The target was a bacterial type II toxin-antitoxin system RelE/ParE family toxin.

Target sequence (residues written without a prefix): MTYKIEILPSAWEDLKKIQDYYMIQFDLQTAKKVSNGIMNTIERLEDFPDSGSMTPDDWLNEQGYRMVISKKHVAIYRKIEDAIYIYHIADTQREYTKLFY

Starting antibody Fv (heavy chain H: and light chain L:, each numbered sequentially): VH: QVQLVQSGAEVKKPGASVKVSCKASGYTFILYGINWVRQAPGQGLEWMGEILLLNGETYYDEKFQGRVTMTRDTSISTAYMELSRLRSDDTAVYYCARSADYEDELFLYWGQGTTVTVSS VL: DIQMTQSPSFLSASVGDRVTITCRASQSVGLQLAWYQQKPEKAPKRLIYKISNLDSGVPSRFSGSGSGTEFTLTISSLQPEDFATYYCQQRGLDTSTFGQGTKLEIK

A model of the two together, with the target as the first chain:
């Protein structure tokens, strides 16, 4: 059974900012490679919805939030019924759980 | 104050291996990659590779592929570089280095260097 | 795989001179380009990051410029303490390359 991936507007905005950073700092091919890596990592949740790690925030974990890692980025998600909702995508060097407060 | 403190000098024979350590302090260790750079006597700087410390993923320069292994022990905030099948032209100073932050990915923080001498 | 070639390899100049060191990439590079100063038996010290930004504590006589495949480090008025070897570095996503170095000697 596969789960439906729902990338929320907040996560789309996060991804755009990441793409813009790599476009400016490197080039178009690099930005595509990074964004494709993130998207591929998210897409694996269709078949492996429980493969994510705990976040460093106990309250978010209690609410069912988990994270998957693509190199220097995390995608923070929650499984609700038969869907996976992607809430945020962030650089690992940022305080990414603060995005929920 | 970010500090990278490396292990002491090594003298090795050809064919042996060397493992250099880099102990980090003053920041959250797993959030940054550790890069390894070497410099043979009288020569320039040569990037060897990087280990991403959150997931352990490594990227090696082609020249060292198959001979270098980069690892970490997160419990003691220490990264390692191991070079095998040593040759005399592996005699060099080996540095660990870290980027400044996520928007400045060039190496700001450097270890003091570890001299490895490979001789018969 | 990007090659970085510095010129000149050796440079001899007098105190007060304007010095320019050039770094040329084999293909276009992005903004993650740095310049380092290294004195004998010391680790490299970063002077310039992201092409033109001066690191804290670095004298204002140092400046960087360039884009694409050609980058320069300029010392506007050479001082005795500037005797050193200088390296450029580019950083890509999964790789990094240093130039071969420019040894600056003071006359």
């Amino acid at each position: 059974m596969t789960y439906k991936i729902e990338i929320l507007p907040s996560a789309w905005e996060d991804l755009k900012k990441i793409q813009d950073y790599y476009m400016i700092q490197f080039d178009l091919q690099t930005a595509k490679k990074v964004s494709n890596g993130i998207m591929n990592t998210i897409e694996r949740l269709e078949d492996f919805p429980d493969s994510g790690s705990m976040t460093p925030d106990d309250w978010l974990n209690e609410q069912g939030y988990r994270m998957v890692i693509s190199k220097k980025h995390v995608a923070i998600y929650r499984k609700i019924e038969d869907a996976i909702y992607i809430y945020h995508i962030a650089d690992t060097q940022r305080e990414y759980t603060k995005l929920f407060y | 104050q970010v500090q990278l403190v490396q292990s002491g000098a090594e003298v090795k024979k050809p064919g042996a291996s060397v493992k250099v350590s880099c102990k980090a302090s003053g920041y959250t260790f797993i959030l940054y990659g550790i890069n390894w750079v070497r410099q043979a006597p009288g020569q320039g700087l040569e990037w060897m590779g990087e280990i991403l410390l959150l997931n352990g993923e490594t990227y090696y320069d082609e020249k060292f592929q198959g001979r270098v292994t980069m690892t970490r022990d997160t419990s003691i905030s220490t990264a390692y570089m191991e070079l095998s099948r040593l040759r005399s032209d592996d005699t060099a100073v080996y540095y660990c280095a870290r980027s400044a932050d996520y928007e400045d990915e060039l190496f700001l923080y450097w270890g003091q260097g570890t001299t490895v001498t490979v001789s018969s | 795989d990007i090659q970085m070639t510095q010129s000149p390899s050796f440079l001899s100049a007098s105190v007060g001179d304007r010095v320019t060191i050039t770094c040329r990439a084999s293909q276009s590079v992005g903004l993650q380009l740095a310049w380092y100063q290294q004195k004998p038996e010391k680790a490299p010290k970063r002077l310039i990051y992201k092409i033109s930004n001066l690191d804290s504590g670095v004298p204002s006589r140092f400046s960087g410029s360039g884009s694409g495949t050609e980058f320069t480090l300029t010392i506007s008025s050479l001082q005795p303490e500037d005797f050193a070897t200088y390296y450029c570095q580019q950083r890509g996503l999964d790789t990094s390359t240093f130039g071969q170095g420019t040894k600056l000697e003071i006359k």

All structures and binding outcomes here were computed, with no affinity measurements behind them.

## Variant 1: L:L31V

In the starting design, which served as the first template, L:L31 of CDR-L1 rested against target I24 and Q25 and shared a backbone hydrogen bond with Q25. With valine there, the antibody was predicted to bind much more weakly. The Q25 contacts survived, but I24 was out of reach, and H:E103 came away from target Y21. Leucine's extra length probably mattered for covering this helix.

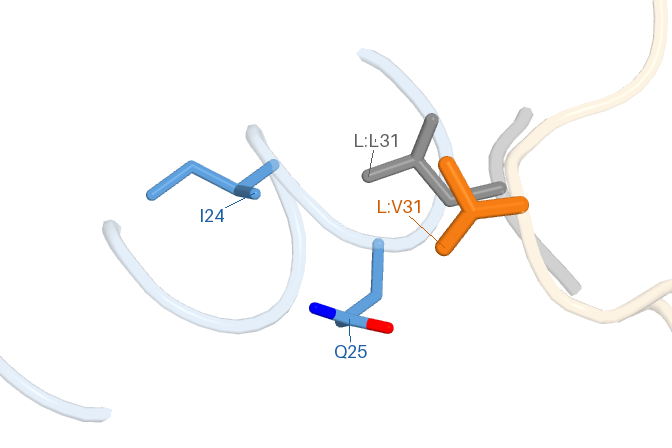
L:L31V beside target I24 and Q25, with the old side chain in gray, the new one in orange and target residues in blue. Only one of the repeated predictions is pictured each time, with dashes for its possible hydrogen bonds; only those that persist from model to model count as bonds in the text.

## Variant 2: H:L108D

This mutation put a negative charge in place of H:L108, a CDR-H3 residue with no lasting target contact. The modelled interaction got weaker. Aspartate did not engage the target either, while H:Y32 lost its packing against target Q93. The effect was presumably indirect, with the leucine helping to support the binding loops.

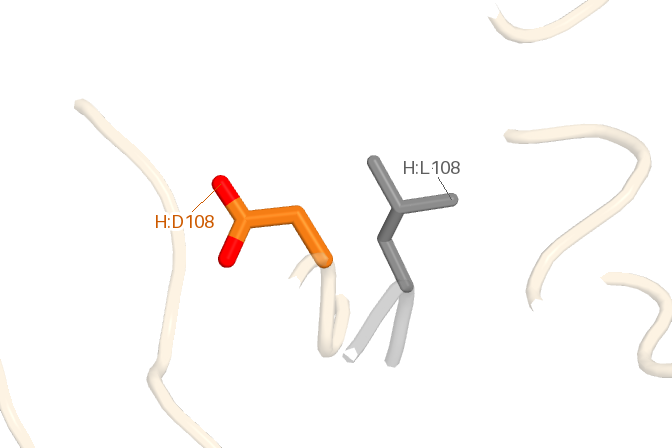
H:L108D, with no target residue near enough to show.

## Variant 3: H:Y32T/H:N55W

H:Y32 in CDR-H1 lay against target Q93, while H:N55 in CDR-H2 only grazed I69 and K71. Changing both was predicted to be damaging. Tryptophan spread over target M67, I69 and T92, but threonine hardly reached Q93, and H:L54 lost T92. The added packing apparently did not repay the losses, though neither mutation could be blamed alone.

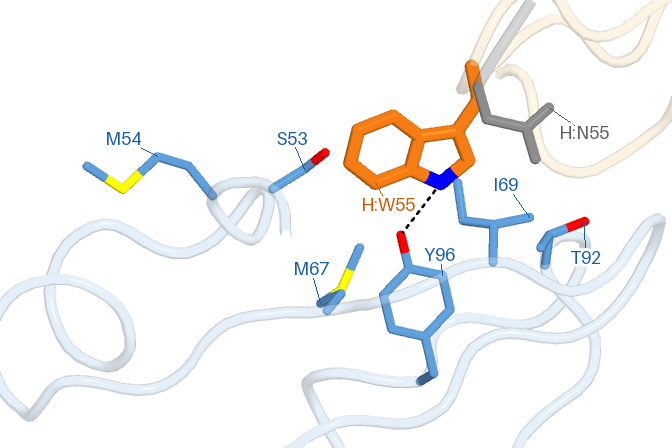
H:N55W among target S53, M54, M67, I69, T92 and Y96, with the old binder overlaid on the new pose.

## Variant 4: H:E57R/H:Y102F

H:E57 in CDR-H2 touched target K71. H:Y102 in CDR-H3 sat against D91, Q93 and R94, with backbone hydrogen bonds to Y21 and Q93. The double mutant was predicted to bind far more weakly.

Arginine found no stable partner, and phenylalanine kept the backbone bonds but lost the Q93 packing. L:L93 gained a backbone hydrogen bond to K71. Placing a positive charge near that lysine was a plausible cause, although the missing tyrosine hydroxyl may also have contributed.

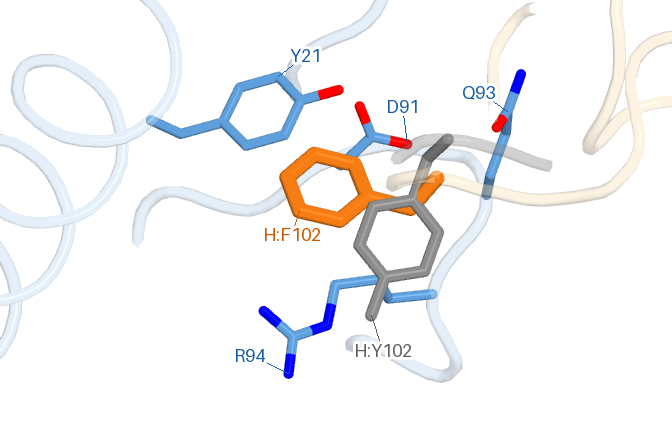
H:Y102F with target Y21, D91, Q93 and R94.

## Variant 5: H:Y59L/L:R91Y

H:Y59 in CDR-H2 leaned on target K71, and L:R91 in CDR-L3 sat near the similarly charged K72. With both replaced, the modelled interaction weakened. The new tyrosine met target F26 and hydrogen-bonded to K72, but leucine lost hold of K71, and the salt bridge from L:D94 to K71 disappeared. The losses around K71 may have outweighed the gains nearby.

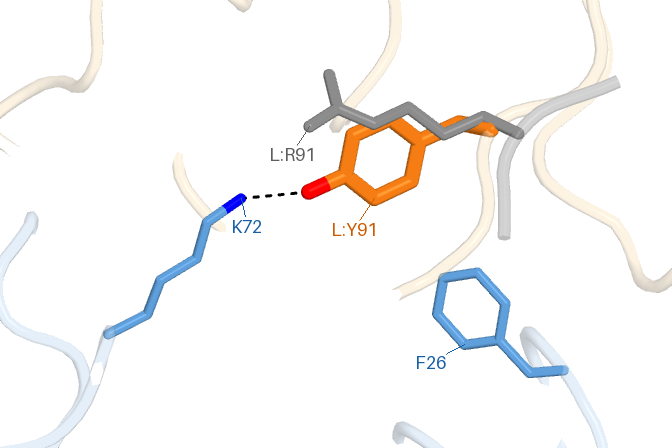
L:R91Y next to target F26 and K72.

## Variant 6: H:Y59I/L:L31I

Isoleucine replaced both H:Y59, which touched target K71, and L:L31, which covered I24 and Q25. This was predicted to be severely damaging. H:I59 made no persistent contact, while L:I31 kept Q25 but lost I24, and H:E103 again left Y21. The resemblance to L:L31V suggested that side chains branching close to the backbone fit poorly here, though the heavy-chain mutation could have shared the blame.

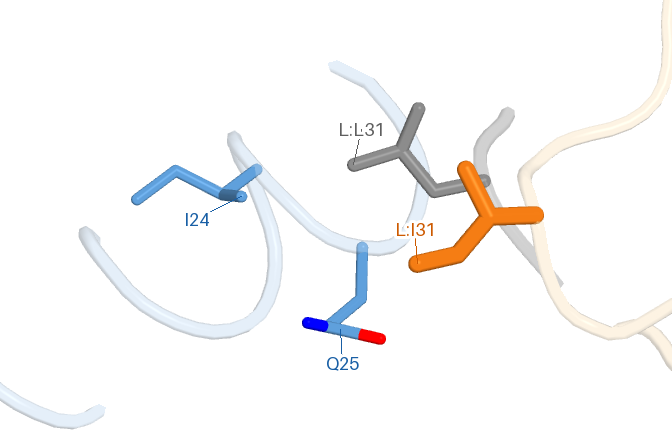
L:L31I beside target I24 and Q25.

## Variant 7: H:L54Y/L:L31I

The same light-chain mutation, facing target I24 and Q25, was paired with tyrosine at H:L54, a CDR-H2 residue touching I69 and T92. Predicted binding was much weaker. The complex could not be modelled reliably, so no contacts were available to explain the result.

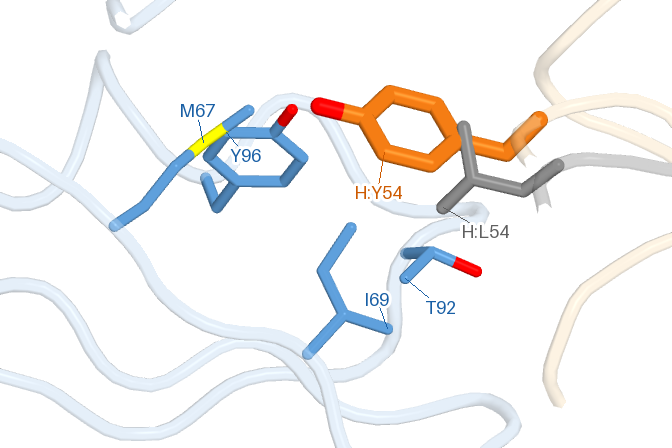
H:L54Y with target M67, I69, T92 and Y96.

## Variant 8: H:I30T/L:D94E

H:I30 in CDR-H1 had no regular partner on the target, whereas L:D94 in CDR-L3 formed salt bridges with K33 and K71. The pair of mutations was predicted to be advantageous, and this variant became the template. Glutamate kept the same bridges, and threonine still made no lasting contact. The contacts therefore explained neither the gain nor which mutation produced it.

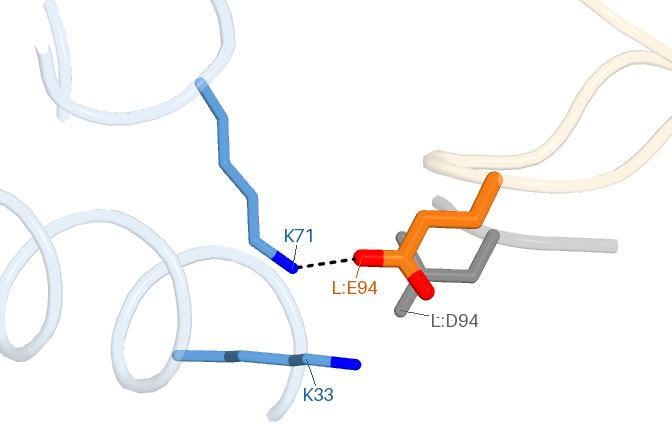
L:D94E with target K33 and K71.

## Variant 9: H:E103G

H:E103 in CDR-H3 rested against target Y21. Without this side chain, the antibody was predicted to bind more tightly, and the mutation was carried forward. Glycine only brushed Y21 and Q25. Its neighbour H:Y102 now packed against Y21, giving up its backbone bond to that residue and its packing against Q93, while H:L54 lost T92. Glycine's flexibility may have let the loop settle more comfortably.

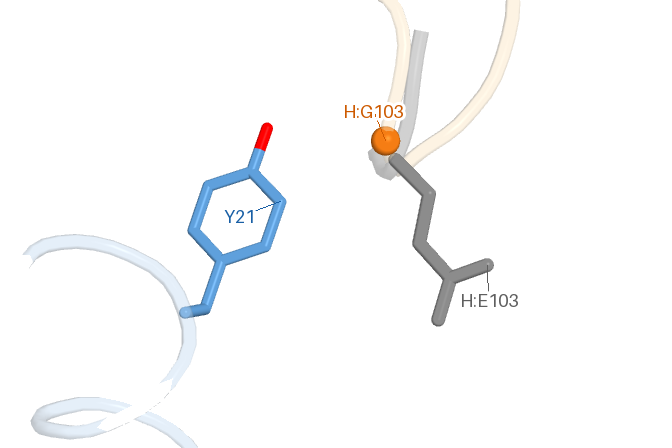
H:E103G near target Y21.

## Variant 10: H:E105F

H:E105 in CDR-H3 both touched and hydrogen-bonded to target Y21, and formed a salt bridge with K72. With phenylalanine, the modelled interaction got far weaker. The ring lay against Y22, F26 and K72 but could replace neither polar bond. H:L54 regained T92, yet other contacts went, including H:Y102 against Y21 and a backbone bond from H:L31 to T92. This site seemed to need charge and hydrogen bonding more than hydrophobic bulk.

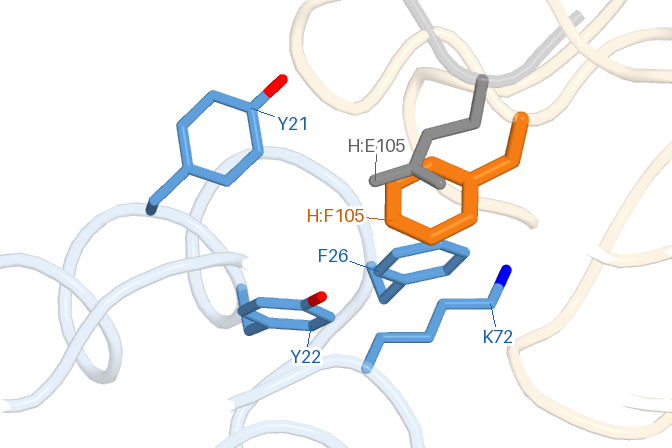
H:E105F among target Y21, Y22, F26 and K72.

## Variant 11: H:L54W

In the template, H:L54 sat against target I69. Enlarging it to tryptophan was predicted to be highly damaging. The indole kept I69 and hydrogen-bonded to the backbone of K71, and H:E57 gained packing against that lysine. However, H:N55 lost I69, and H:L31 lost its backbone bond to T92. The large ring probably displaced its neighbours, a reading consistent with the earlier variant containing H:L54Y.

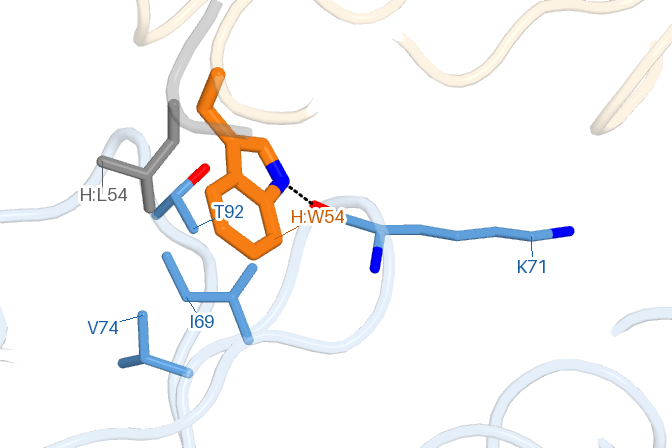
H:L54W with target I69, K71, V74 and T92.

## Variant 12: L:R91W

This mutation removed the positive charge that L:R91 held near target K72. The variant was predicted to bind more weakly. Tryptophan reached F26, but L:L93 slipped off T30 and K33, and H:E57 lost the salt bridge it made with K71 in the template. As with tyrosine here, fitting in an aromatic ring may have disturbed the surrounding interface more than relieving repulsion helped it.

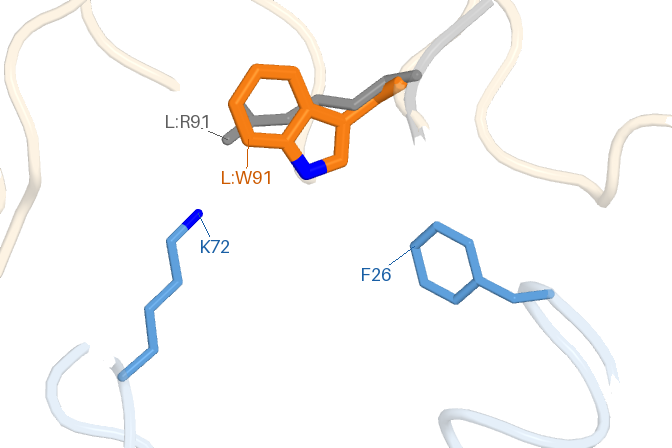
L:R91W next to target F26 and K72.

## Variant 13: L:E94D

L:E94, which bridged to target K33 and K71, was returned to aspartate. The reversal was predicted to be tolerated, with binding about unchanged, and the template kept glutamate. Aspartate held the same lysines, although H:E57 lost its K71 bridge and L:L93 lost a contact with Y22. Charge seemed to matter more than length. This also hinted that H:I30T had contributed in variant 8, though it was never tested alone.

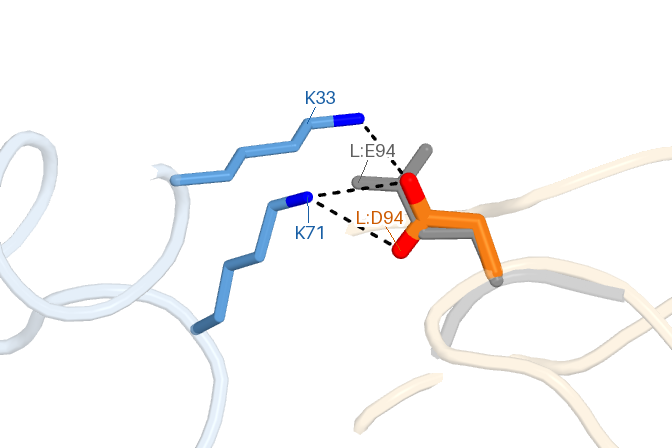
L:E94D with target K33 and K71.

## Variant 14: H:L31N

H:L31 in CDR-H1 touched target T92 and hydrogen-bonded to it through its own backbone. With asparagine, the modelled interaction got stronger, and the mutation joined the template. Asparagine preserved those contacts and added a side-chain hydrogen bond to the backbone of T92, while L:L93 lost Y22. The new bond was the likely benefit, since an amide can pair with exposed loop backbone as leucine's side chain cannot.

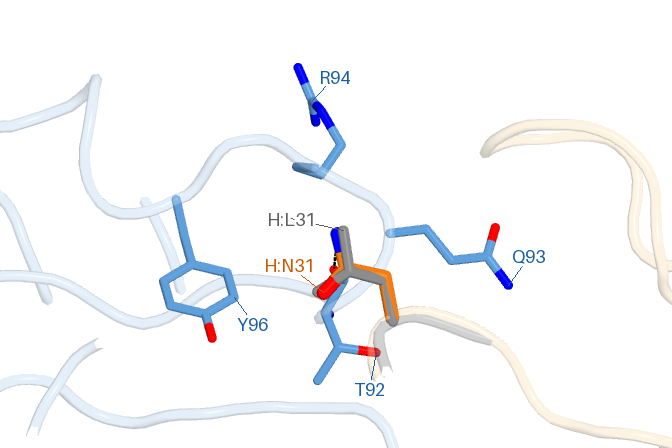
H:L31N with target T92, Q93, R94 and Y96.

## Variant 15: L:L93N

L:L93 in CDR-L3 lay along target helix residues T30, K33 and V34. Asparagine left predicted binding about the same, so the template retained leucine. The new residue kept T30, traded K33 and V34 for Y22, and hydrogen-bonded to K72 through both backbone and side chain. H:E57 and H:Y59 gained packing against K71, though H:Y59 lost its hydrogen bond to it. The polar gains apparently balanced the lost helix packing.

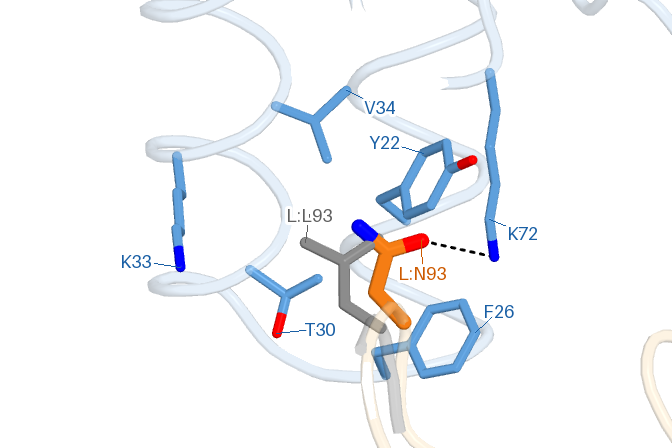
L:L93N among target Y22, F26, T30, K33, V34 and K72.

## What the predictions favored

The best design was variant 14, carrying H:I30T/H:L31N/H:E103G/L:D94E. It had a confidently modelled interface and was predicted to bind far more tightly than the starting antibody.

Final sequence: VH: QVQLVQSGAEVKKPGASVKVSCKASGYTFTNYGINWVRQAPGQGLEWMGEILLLNGETYYDEKFQGRVTMTRDTSISTAYMELSRLRSDDTAVYYCARSADYGDELFLYWGQGTTVTVSS VL: DIQMTQSPSFLSASVGDRVTITCRASQSVGLQLAWYQQKPEKAPKRLIYKISNLDSGVPSRFSGSGSGTEFTLTISSLQPEDFATYYCQQRGLETSTFGQGTKLEIK

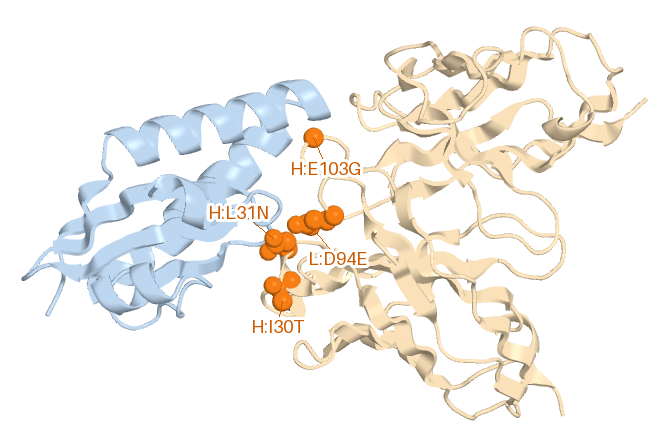
The final complex, with the target in pale blue, the binder in pale orange and side chains that differ from the start as orange spheres.

The predictions favored acidic partners for the target's lysines: H:E105 for K72, with a hydrogen bond to Y21, H:E57 for K71, and either acid at L:94 for K33 and K71. H:Y59 and H:L52 completed the setting around K71.

Along the target's helices, they favored leucine at L:31 to reach I24, alongside L:Q32 at Q25 and F26, while L:93 accepted leucine or asparagine. The target stretch from D91 to R94 was met by an amide at H:31 and the rings of H:Y32 and H:Y102. Leucine suited H:54 against M67 and I69, and glycine was preferred to glutamate at H:103.

The clearest changes to avoid were valine at L:31, aspartate at H:108, and large aromatics at H:54, H:105 or L:91. Isoleucine at L:31, arginine at H:57 and aliphatic residues at H:59 also looked unfavorable, but appeared only in paired mutations. Added rings repeatedly made new contacts while predicted binding fell, so the models favored keeping the charge pairs and refining the fit with small side chains.